The target is a TfoX/Sxy family protein from Azohydromonas, and the sequence used here may be just one domain of it. Its binding site combines strands and loops with the end of a helix and the lysine- and proline-rich stretch that follows. The binder is a nanobody. All structures and outcomes here come from computation, and none has been measured.

Target sequence: MPTAIPEFIAHTIEQMSALGGVQAKKMFGGWGLFKDGLMFAVVIQDELYFKVDDENLARFESRHLKPFTYEAKGRQVALRYFQAPAETLEDPHAMAEWAANAWACALRNRKPAKPPKAPKATKPPKASAARR

Starting nanobody: QVQLVESGGGLVQAGGSLRLSCVVSGSVSSLNMYGWYRQAPGKQRELVAAIMFDGSTNYVDSVKGRFTISKDNAKKTVYLQMNSLKPEDTADYFCNLEDMGGSGVNVWGQGTQVTVSS

Here is the predicted structure of the unmutated complex.
């Protein structure tokens, strides 16, 4: 058995059934929650945090939800991951809404160098951004 | 703009070794996670190894004891040392960055092909 998943993580994933395809991976002092290979949430010390960017930040700030902070070189540095509302762990409908929001955020922030091409080796355009 | 450029792939005999490199350019926060993923033809991309900002690492079971992920912050380079290679390790290998601070972006490199012949 490669990894035993703690009960809190299993419950969290079950609450995310409407999103589907969520996998947990052990990472540093907690767990990353992934869909299609892309992380959209983390669990640290049994607390769920969702990925945030400028597009969805107001949703979290209006609820007074705070980012996870980490001490580095004597300074507090905030992750782009904010507390999940408490109701998400008890109400699957709330979880469905908030998990989908975080997943959309993860998708917005995915930056491929260029899309992989099908096996017909079409030479990709020489992307100027890739060389700048 | 953050870019990742992989190198070090190639053709190697089973039992051999390769070291993949992923050079990072652009500004990345100190709160980051790098991963090596691989994708065989017709298959989905799978995580192989990850290294987090605190130095902790994770590996898929099929490569444990054979592959080592490491990071050189001064060179802005992430490595995958691949030993005791098997034909089933044949795939395109991709470097990924999750910037967990700063901009929050997730960035992929273009990949480097590894082919292991029996």
């Amino acid at each position: 058995m490669p990894t035993a998943i703690p009960e809190f993580i299993a419950h969290t994933i079950e609450q995310m059934s409407a999103l589907g395809g969520v996998q947990a991976k052990k990472m540093f002092g907690g767990w990353g929650l992934f869909k299609d290979g892309l992380m959209f949430a983390v669990v640290i010390q049994d607390e769920l945090y969702f990925k945030v960017d400028d597009e969805n930040l107001a949703r979290f700030e209006s609820r007074h939800l705070k980012p996870f902070t980490y001490e580095a070189k004597g300074r507090q540095v905030a992750l782009r991951y904010f507390q999940a509302p408490a109701e998400t762990l008890e109400d699957p409908h709330a979880m469905a809404e908030w998990a989908a929001n975080a997943w959309a955020c993860a998708l917005r922030n995915r930056k491929p160098a260029k899309p992989p091409k099908a096996p017909k080796a079409t030479k990709p355009p020489k992307a100027s951004a890739a060389r700048r | 703009q953050v870019q990742l450029v992989e190198s070090g792939g190639g053709l190697v005999q089973a039992g051999g070794s390769l070291r993949l490199s992923c050079v990072v350019s652009g500004s990345v926060s100190s709160l980051n996670m790098y991963g090596w993923y691989r994708q065989a033809p017709g298959k989905q991309r799978e995580l192989v190894a990850a290294i987090m900002f605190d130095g902790s690492t994770n590996y898929v079971d099929s490569v444990k004891g054979r592959f080592t992920i490491s990071k050189d912050n001064a060179k802005k380079t992430v490595y995958l040392q691949m030993n005791s290679l098997k034909p089933e390790d044949t795939a395109d290998y991709f470097c990924n960055l999750e910037d967990m601070g700063g901009s929050g972006v997730n960035v992929w490199g273009q990949g480097t092909q590894v082919t292991v012949s029996s």

Numbering runs sequentially along each chain, with no antibody scheme applied. In the starting complex, CDR1 and CDR2 lie against hydrophobic target residues including Met27, Phe28 and Tyr70, while CDR3 reaches Lys51, Arg80, Tyr81 and Lys111. Each design is built on the baseline, the best design so far, and compared with it.

For the N58D and N106P variant, we'd expect binding to be far weaker than the baseline's. The nanobody's Asn58, in CDR2, hydrogen bonds to the backbone of target Lys26, and its Asn106, in CDR3, pairs backbone to backbone with target Asn109 and Lys111. The variant has no reliable pose. Aspartate lacks asparagine's side-chain donor and proline lacks a backbone NH, so either could be responsible.

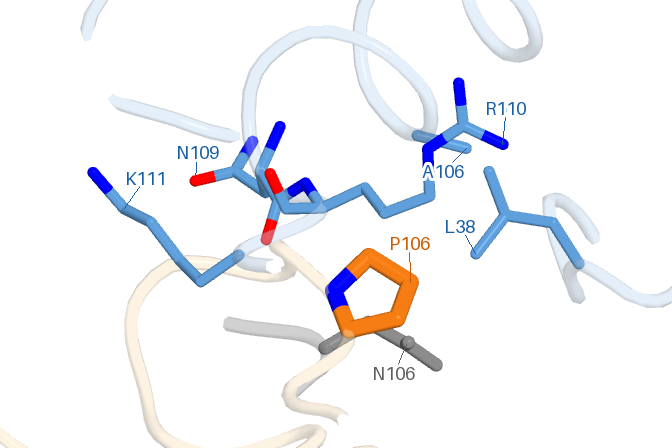
N106P overlaid on the baseline pose near target Leu38, Asn109 and Lys111, with the old side chain gray, the new one orange and target residues blue. Here and below, any dashes link polar atoms that lie close in one sampled model; some don't hold up in repeat predictions, and the text doesn't count them.

The L31W and F53W substitutions reduce predicted affinity. Leu31 in CDR1 packs against the target's Tyr70, Val77 and Leu79, and Phe53 in CDR2 against its Phe28 and Tyr70. Tryptophans may crowd this shared patch, but their placement is uncertain and their effects cannot be separated.

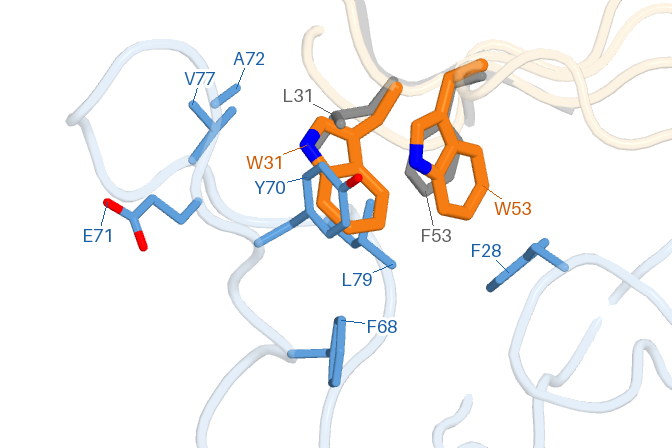
L31W and F53W overlaid on the baseline pose near target Phe28, Tyr70, Val77 and Leu79.

Consider L31V with N106F, which is predicted to worsen binding sharply. Valine shortens the side chain facing target Val77 and Leu79, while phenylalanine puts a large ring where Asn106 rests on target Leu38. Without a dependable pose, lost reach and added bulk both remain possible causes.

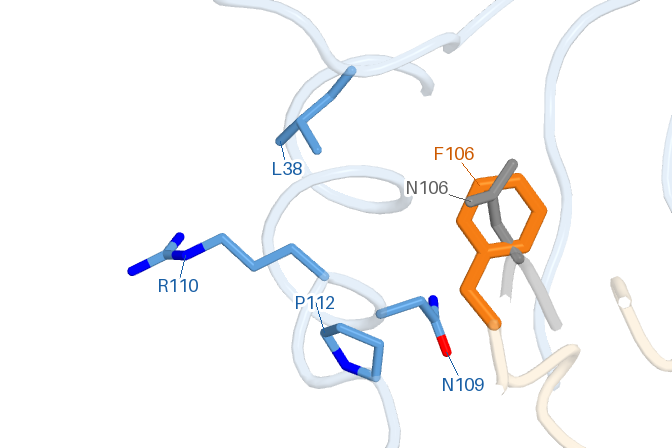
N106F beside target Leu38, Asn109, Arg110 and Pro112.

Following D54A, the nanobody is expected to bind much less tightly. Asp54 in CDR2 only grazes the target's Phe28, Gly29 and Tyr70, so its contacts do not explain why the variant fails to settle into a pose. The aspartate may help shape the CDR2 turn.

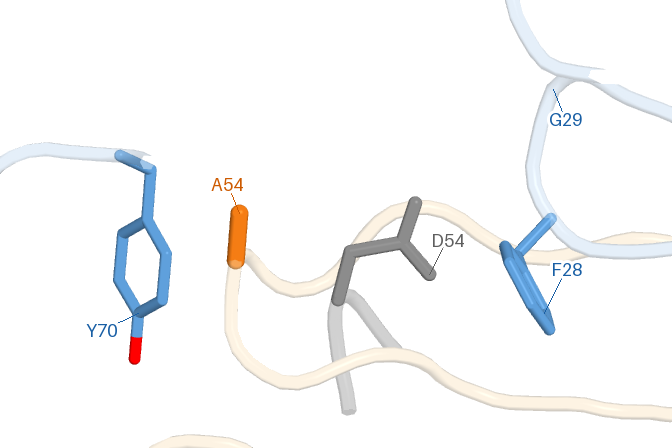
D54A beside target Phe28, Gly29 and Tyr70.

Modeling suggests that G102F with N106D greatly loosens binding relative to the baseline. The backbone of Gly102 in CDR3 hydrogen bonds to target Arg80, and phenylalanine could restrict the loop there. Aspartate keeps the size of Asn106 but brings a charge next to target Leu38. No clear pose emerges to distinguish these possibilities.

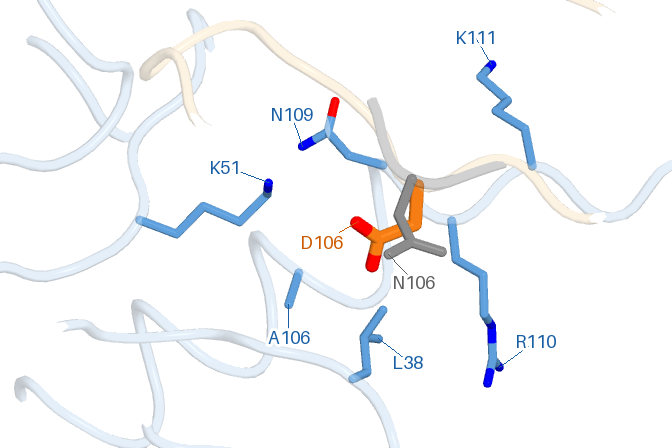
N106D overlaid on the baseline pose near target Leu38, Lys51, Asn109 and Lys111.

Introducing G101L is predicted to lower binding substantially. Gly101 in CDR3 makes only glancing contact with target Ala78 and Arg80, and the leucine variant cannot be placed with confidence. Glycine may be needed for a backbone shape that leucine adopts poorly.

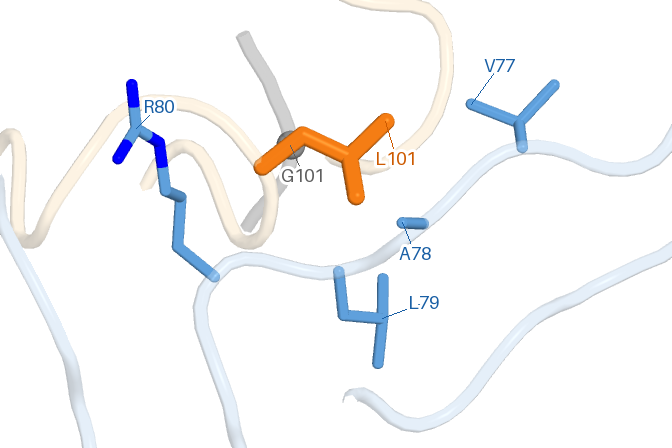
G101L overlaid on the baseline pose near target Val77, Ala78, Leu79 and Arg80.

For the L31R variant, we'd expect weaker binding than the baseline's. A long, charged side chain replaces the leucine lying on target Tyr70, Val77 and Leu79. The pose is uncertain, but a charge plausibly suits this hydrophobic surface poorly.

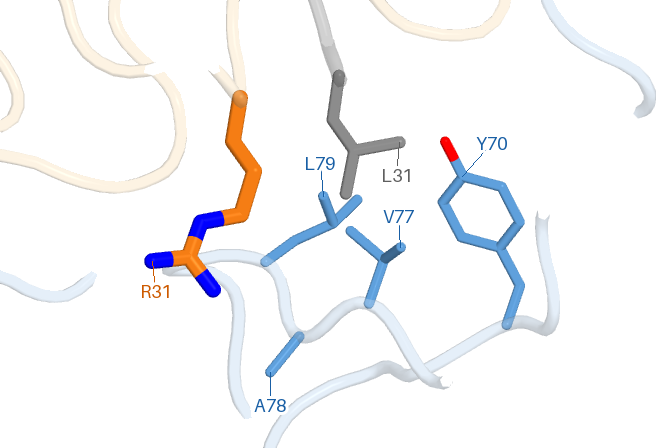
L31R beside target Tyr70, Val77, Ala78 and Leu79.

The G104S and V107Y substitutions, both in CDR3, enhance predicted affinity. Ser104 keeps glycine's backbone hydrogen bond to target Lys51, adds hydrogen bonds to the target's Val52 backbone and Arg80, and packs against its Asp53. Tyr107 lies on target Lys111, as valine did. The pose shifts: framework Tyr37 now packs on target Gly37 and framework Gln110 on target Pro115, while Gly102 loses its bond to target Arg80. A small hydroxyl seems well suited to this polar spot, though the gain belongs to the pair. Both substitutions enter the baseline.

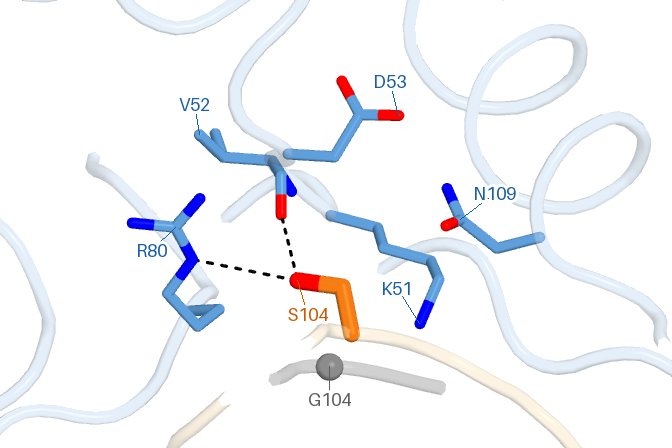
G104S among target Lys51, Val52, Asp53, Arg80 and Asn109.

Consider G101L with S104R, which is predicted to worsen binding severely and gives no trustworthy pose. Arginine removes the serine hydroxyl and brings positive charge toward target Lys51 and Arg80. However, G101L was already damaging alone on the earlier baseline, so arginine's share is unknown.

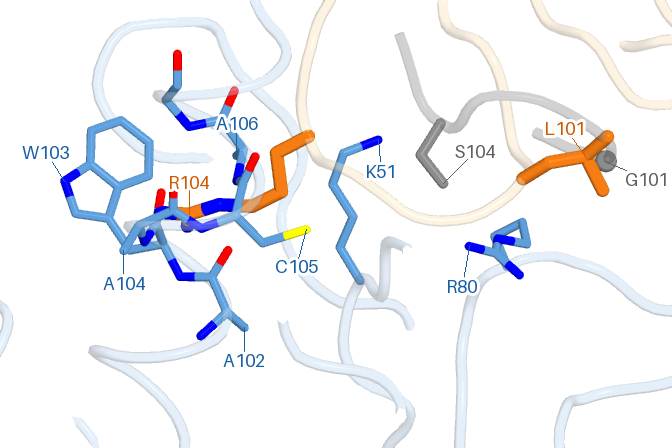
S104R and G101L overlaid on the baseline pose, with target Lys51, Arg80 and Ala102 through Leu107.

Following N58V and M100Y, the nanobody is expected to bind far less tightly. Valine cannot reproduce the side-chain hydrogen bond from Asn58 to the target's Lys26 backbone. Met100 in CDR3 nestles among target Phe28, Leu79 and Tyr81 and pairs with the backbone of target Arg80, and a rigid ring may fit there less well than a flexible chain. The pose is unresolved, and neither change can be singled out.

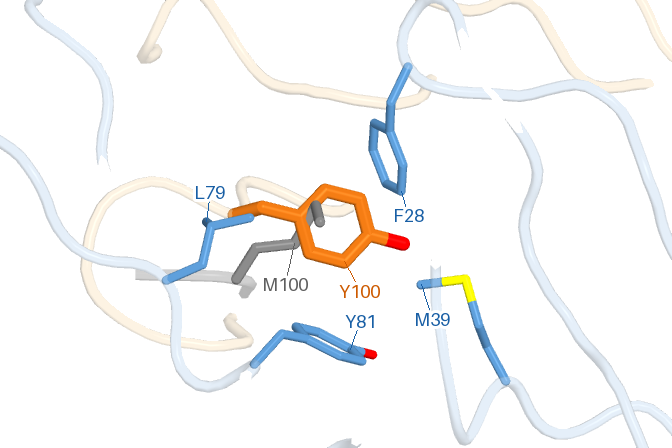
M100Y among target Phe28, Met39, Leu79 and Tyr81.

The modeled complex suggests that V105H tightens binding relative to the baseline. Val105 in CDR3 packs on target Lys111, and histidine keeps that contact while also reaching target Asn109. Its longer, polar ring probably covers this exposed surface better. His105 joins Ser104 and Tyr107 in the baseline.

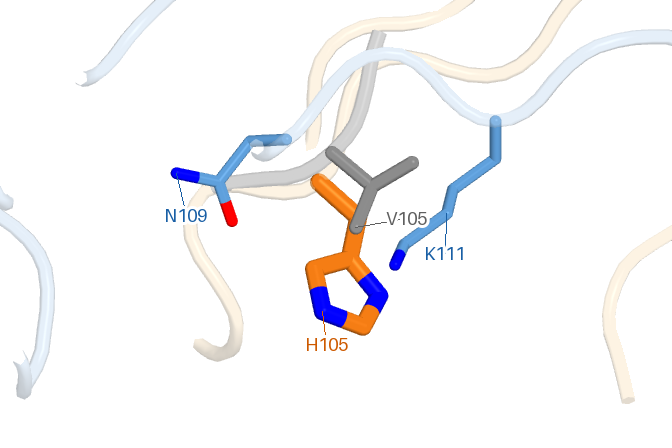
V105H beside target Asn109 and Lys111.

Introducing M52E is predicted to lower binding markedly. Met52 in CDR2 rests on the target's Met27 and Phe28. The glutamate variant finds no convincing pose, perhaps because burying a carboxylate against these nonpolar side chains is costly.

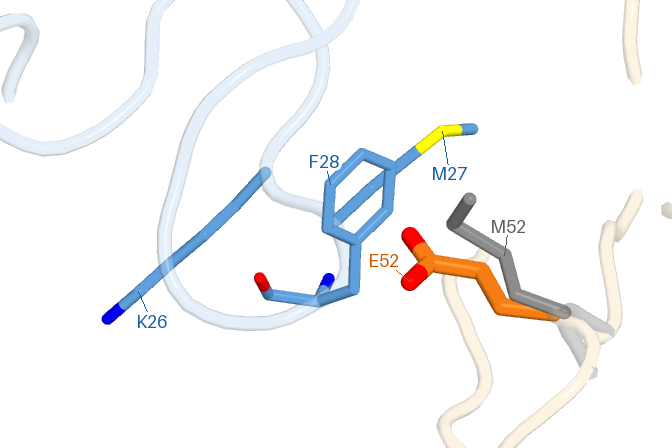
M52E overlaid on the baseline pose near target Lys26, Met27 and Phe28.

For the L31N and S104P variant, we'd expect much weaker binding than the baseline's. Asparagine puts a polar amide where Leu31 now meets target Val77 and Leu79. Proline removes the hydroxyl and backbone NH of Ser104, which hydrogen bonds with target Lys51, Val52 and Arg80. Either could matter, and the pose is too uncertain to say which.

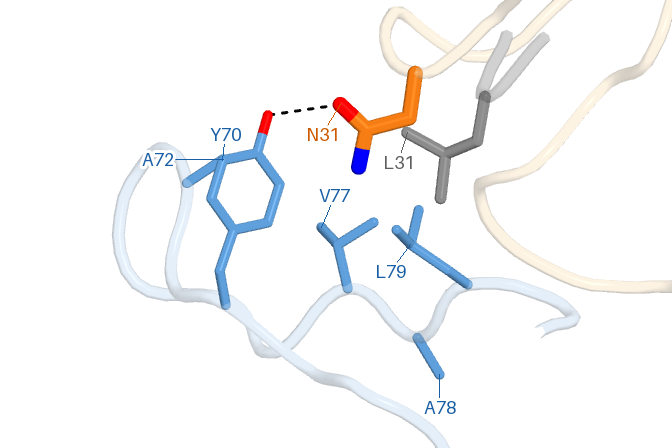
L31N beside target Tyr70, Val77, Ala78 and Leu79.

The L31V substitution on its own greatly reduces predicted affinity and leaves the pose undetermined. Valine is still hydrophobic, but it is shorter and branches next to the backbone. Together with the arginine result, this suggests that target Val77 and Leu79 call for leucine's shape as well as its nonpolar character.

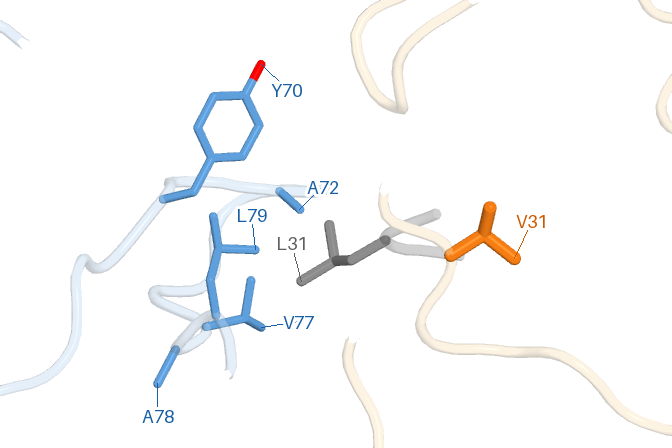
L31V overlaid on the baseline pose near target Tyr70, Val77, Ala78 and Leu79.

Consider S104A with Y107S, which is predicted to worsen binding considerably. Ala104 retains the backbone hydrogen bond to target Lys51 and touches target Arg80, but the hydrogen bonds to target Val52 and Arg80 are gone. Ser107 has no lasting contact where tyrosine covered target Lys111. Elsewhere, the nanobody's Phe53 leaves target Leu79, and its Trp108 loses backbone pairing with target Lys111. The losses point to both the hydroxyl and the ring, without showing which matters more.

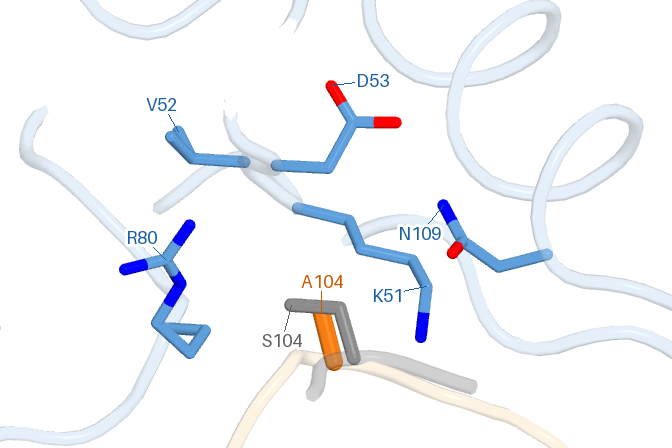
S104A among target Lys51, Val52, Asp53, Arg80 and Asn109.

Following G102P, the nanobody is expected to bind much less tightly, with no well-defined pose. Gly102 now only brushes target Arg80, so lost contacts explain little. Proline may lock CDR3 into a shape that displaces its neighbors.

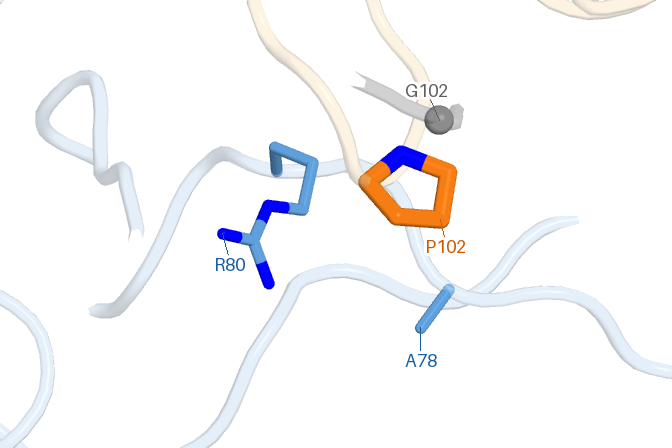
G102P overlaid on the baseline pose near target Ala78 and Arg80.

The best design overall carries G104S, V105H and V107Y. It is predicted to bind far better than the starting nanobody, although its modeled interface is only moderately certain.

Final nanobody: QVQLVESGGGLVQAGGSLRLSCVVSGSVSSLNMYGWYRQAPGKQRELVAAIMFDGSTNYVDSVKGRFTISKDNAKKTVYLQMNSLKPEDTADYFCNLEDMGGSSHNYWGQGTQVTVSS

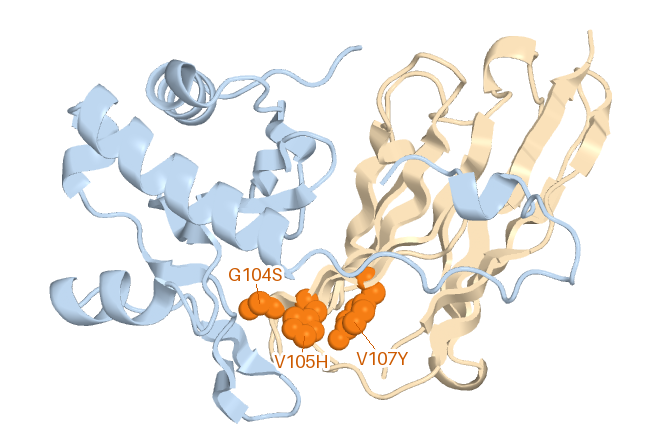
The whole final complex, with the target pale blue, the nanobody pale orange and side chains that differ from the start as orange spheres.

Against this target, the predictions favor nonpolar side chains on the hydrophobic face: the nanobody's Leu31 on target Val77 and Leu79, Met52 on target Met27 and Phe28, Phe53 on target Tyr70 and Leu79, and Met100 among target Phe28, Met39, Leu79 and Tyr81. The nanobody's Met33 also packs here and its Glu98 forms a salt bridge with target Lys51, though neither was varied.

At the polar edge, they favor a small hydroxyl at nanobody position 104, facing target Val52 and Arg80, and rings at 105 and 107 along target Lys111, with histidine also reaching target Asn109. The nanobody's Asn106 and Trp108 hold this stretch through backbone pairing, and its Asn58 holds the backbone of target Lys26. Both asparagines seem worth keeping, though they were only changed alongside other residues.

The predictions disfavor charge at nanobody positions 31 and 52, shortening Leu31, removing the Asp54 carboxylate, and putting bulk at Gly101 or rigidity at Gly102. Those last three residues scarcely contact the target, so a light touch does not make a position free to change.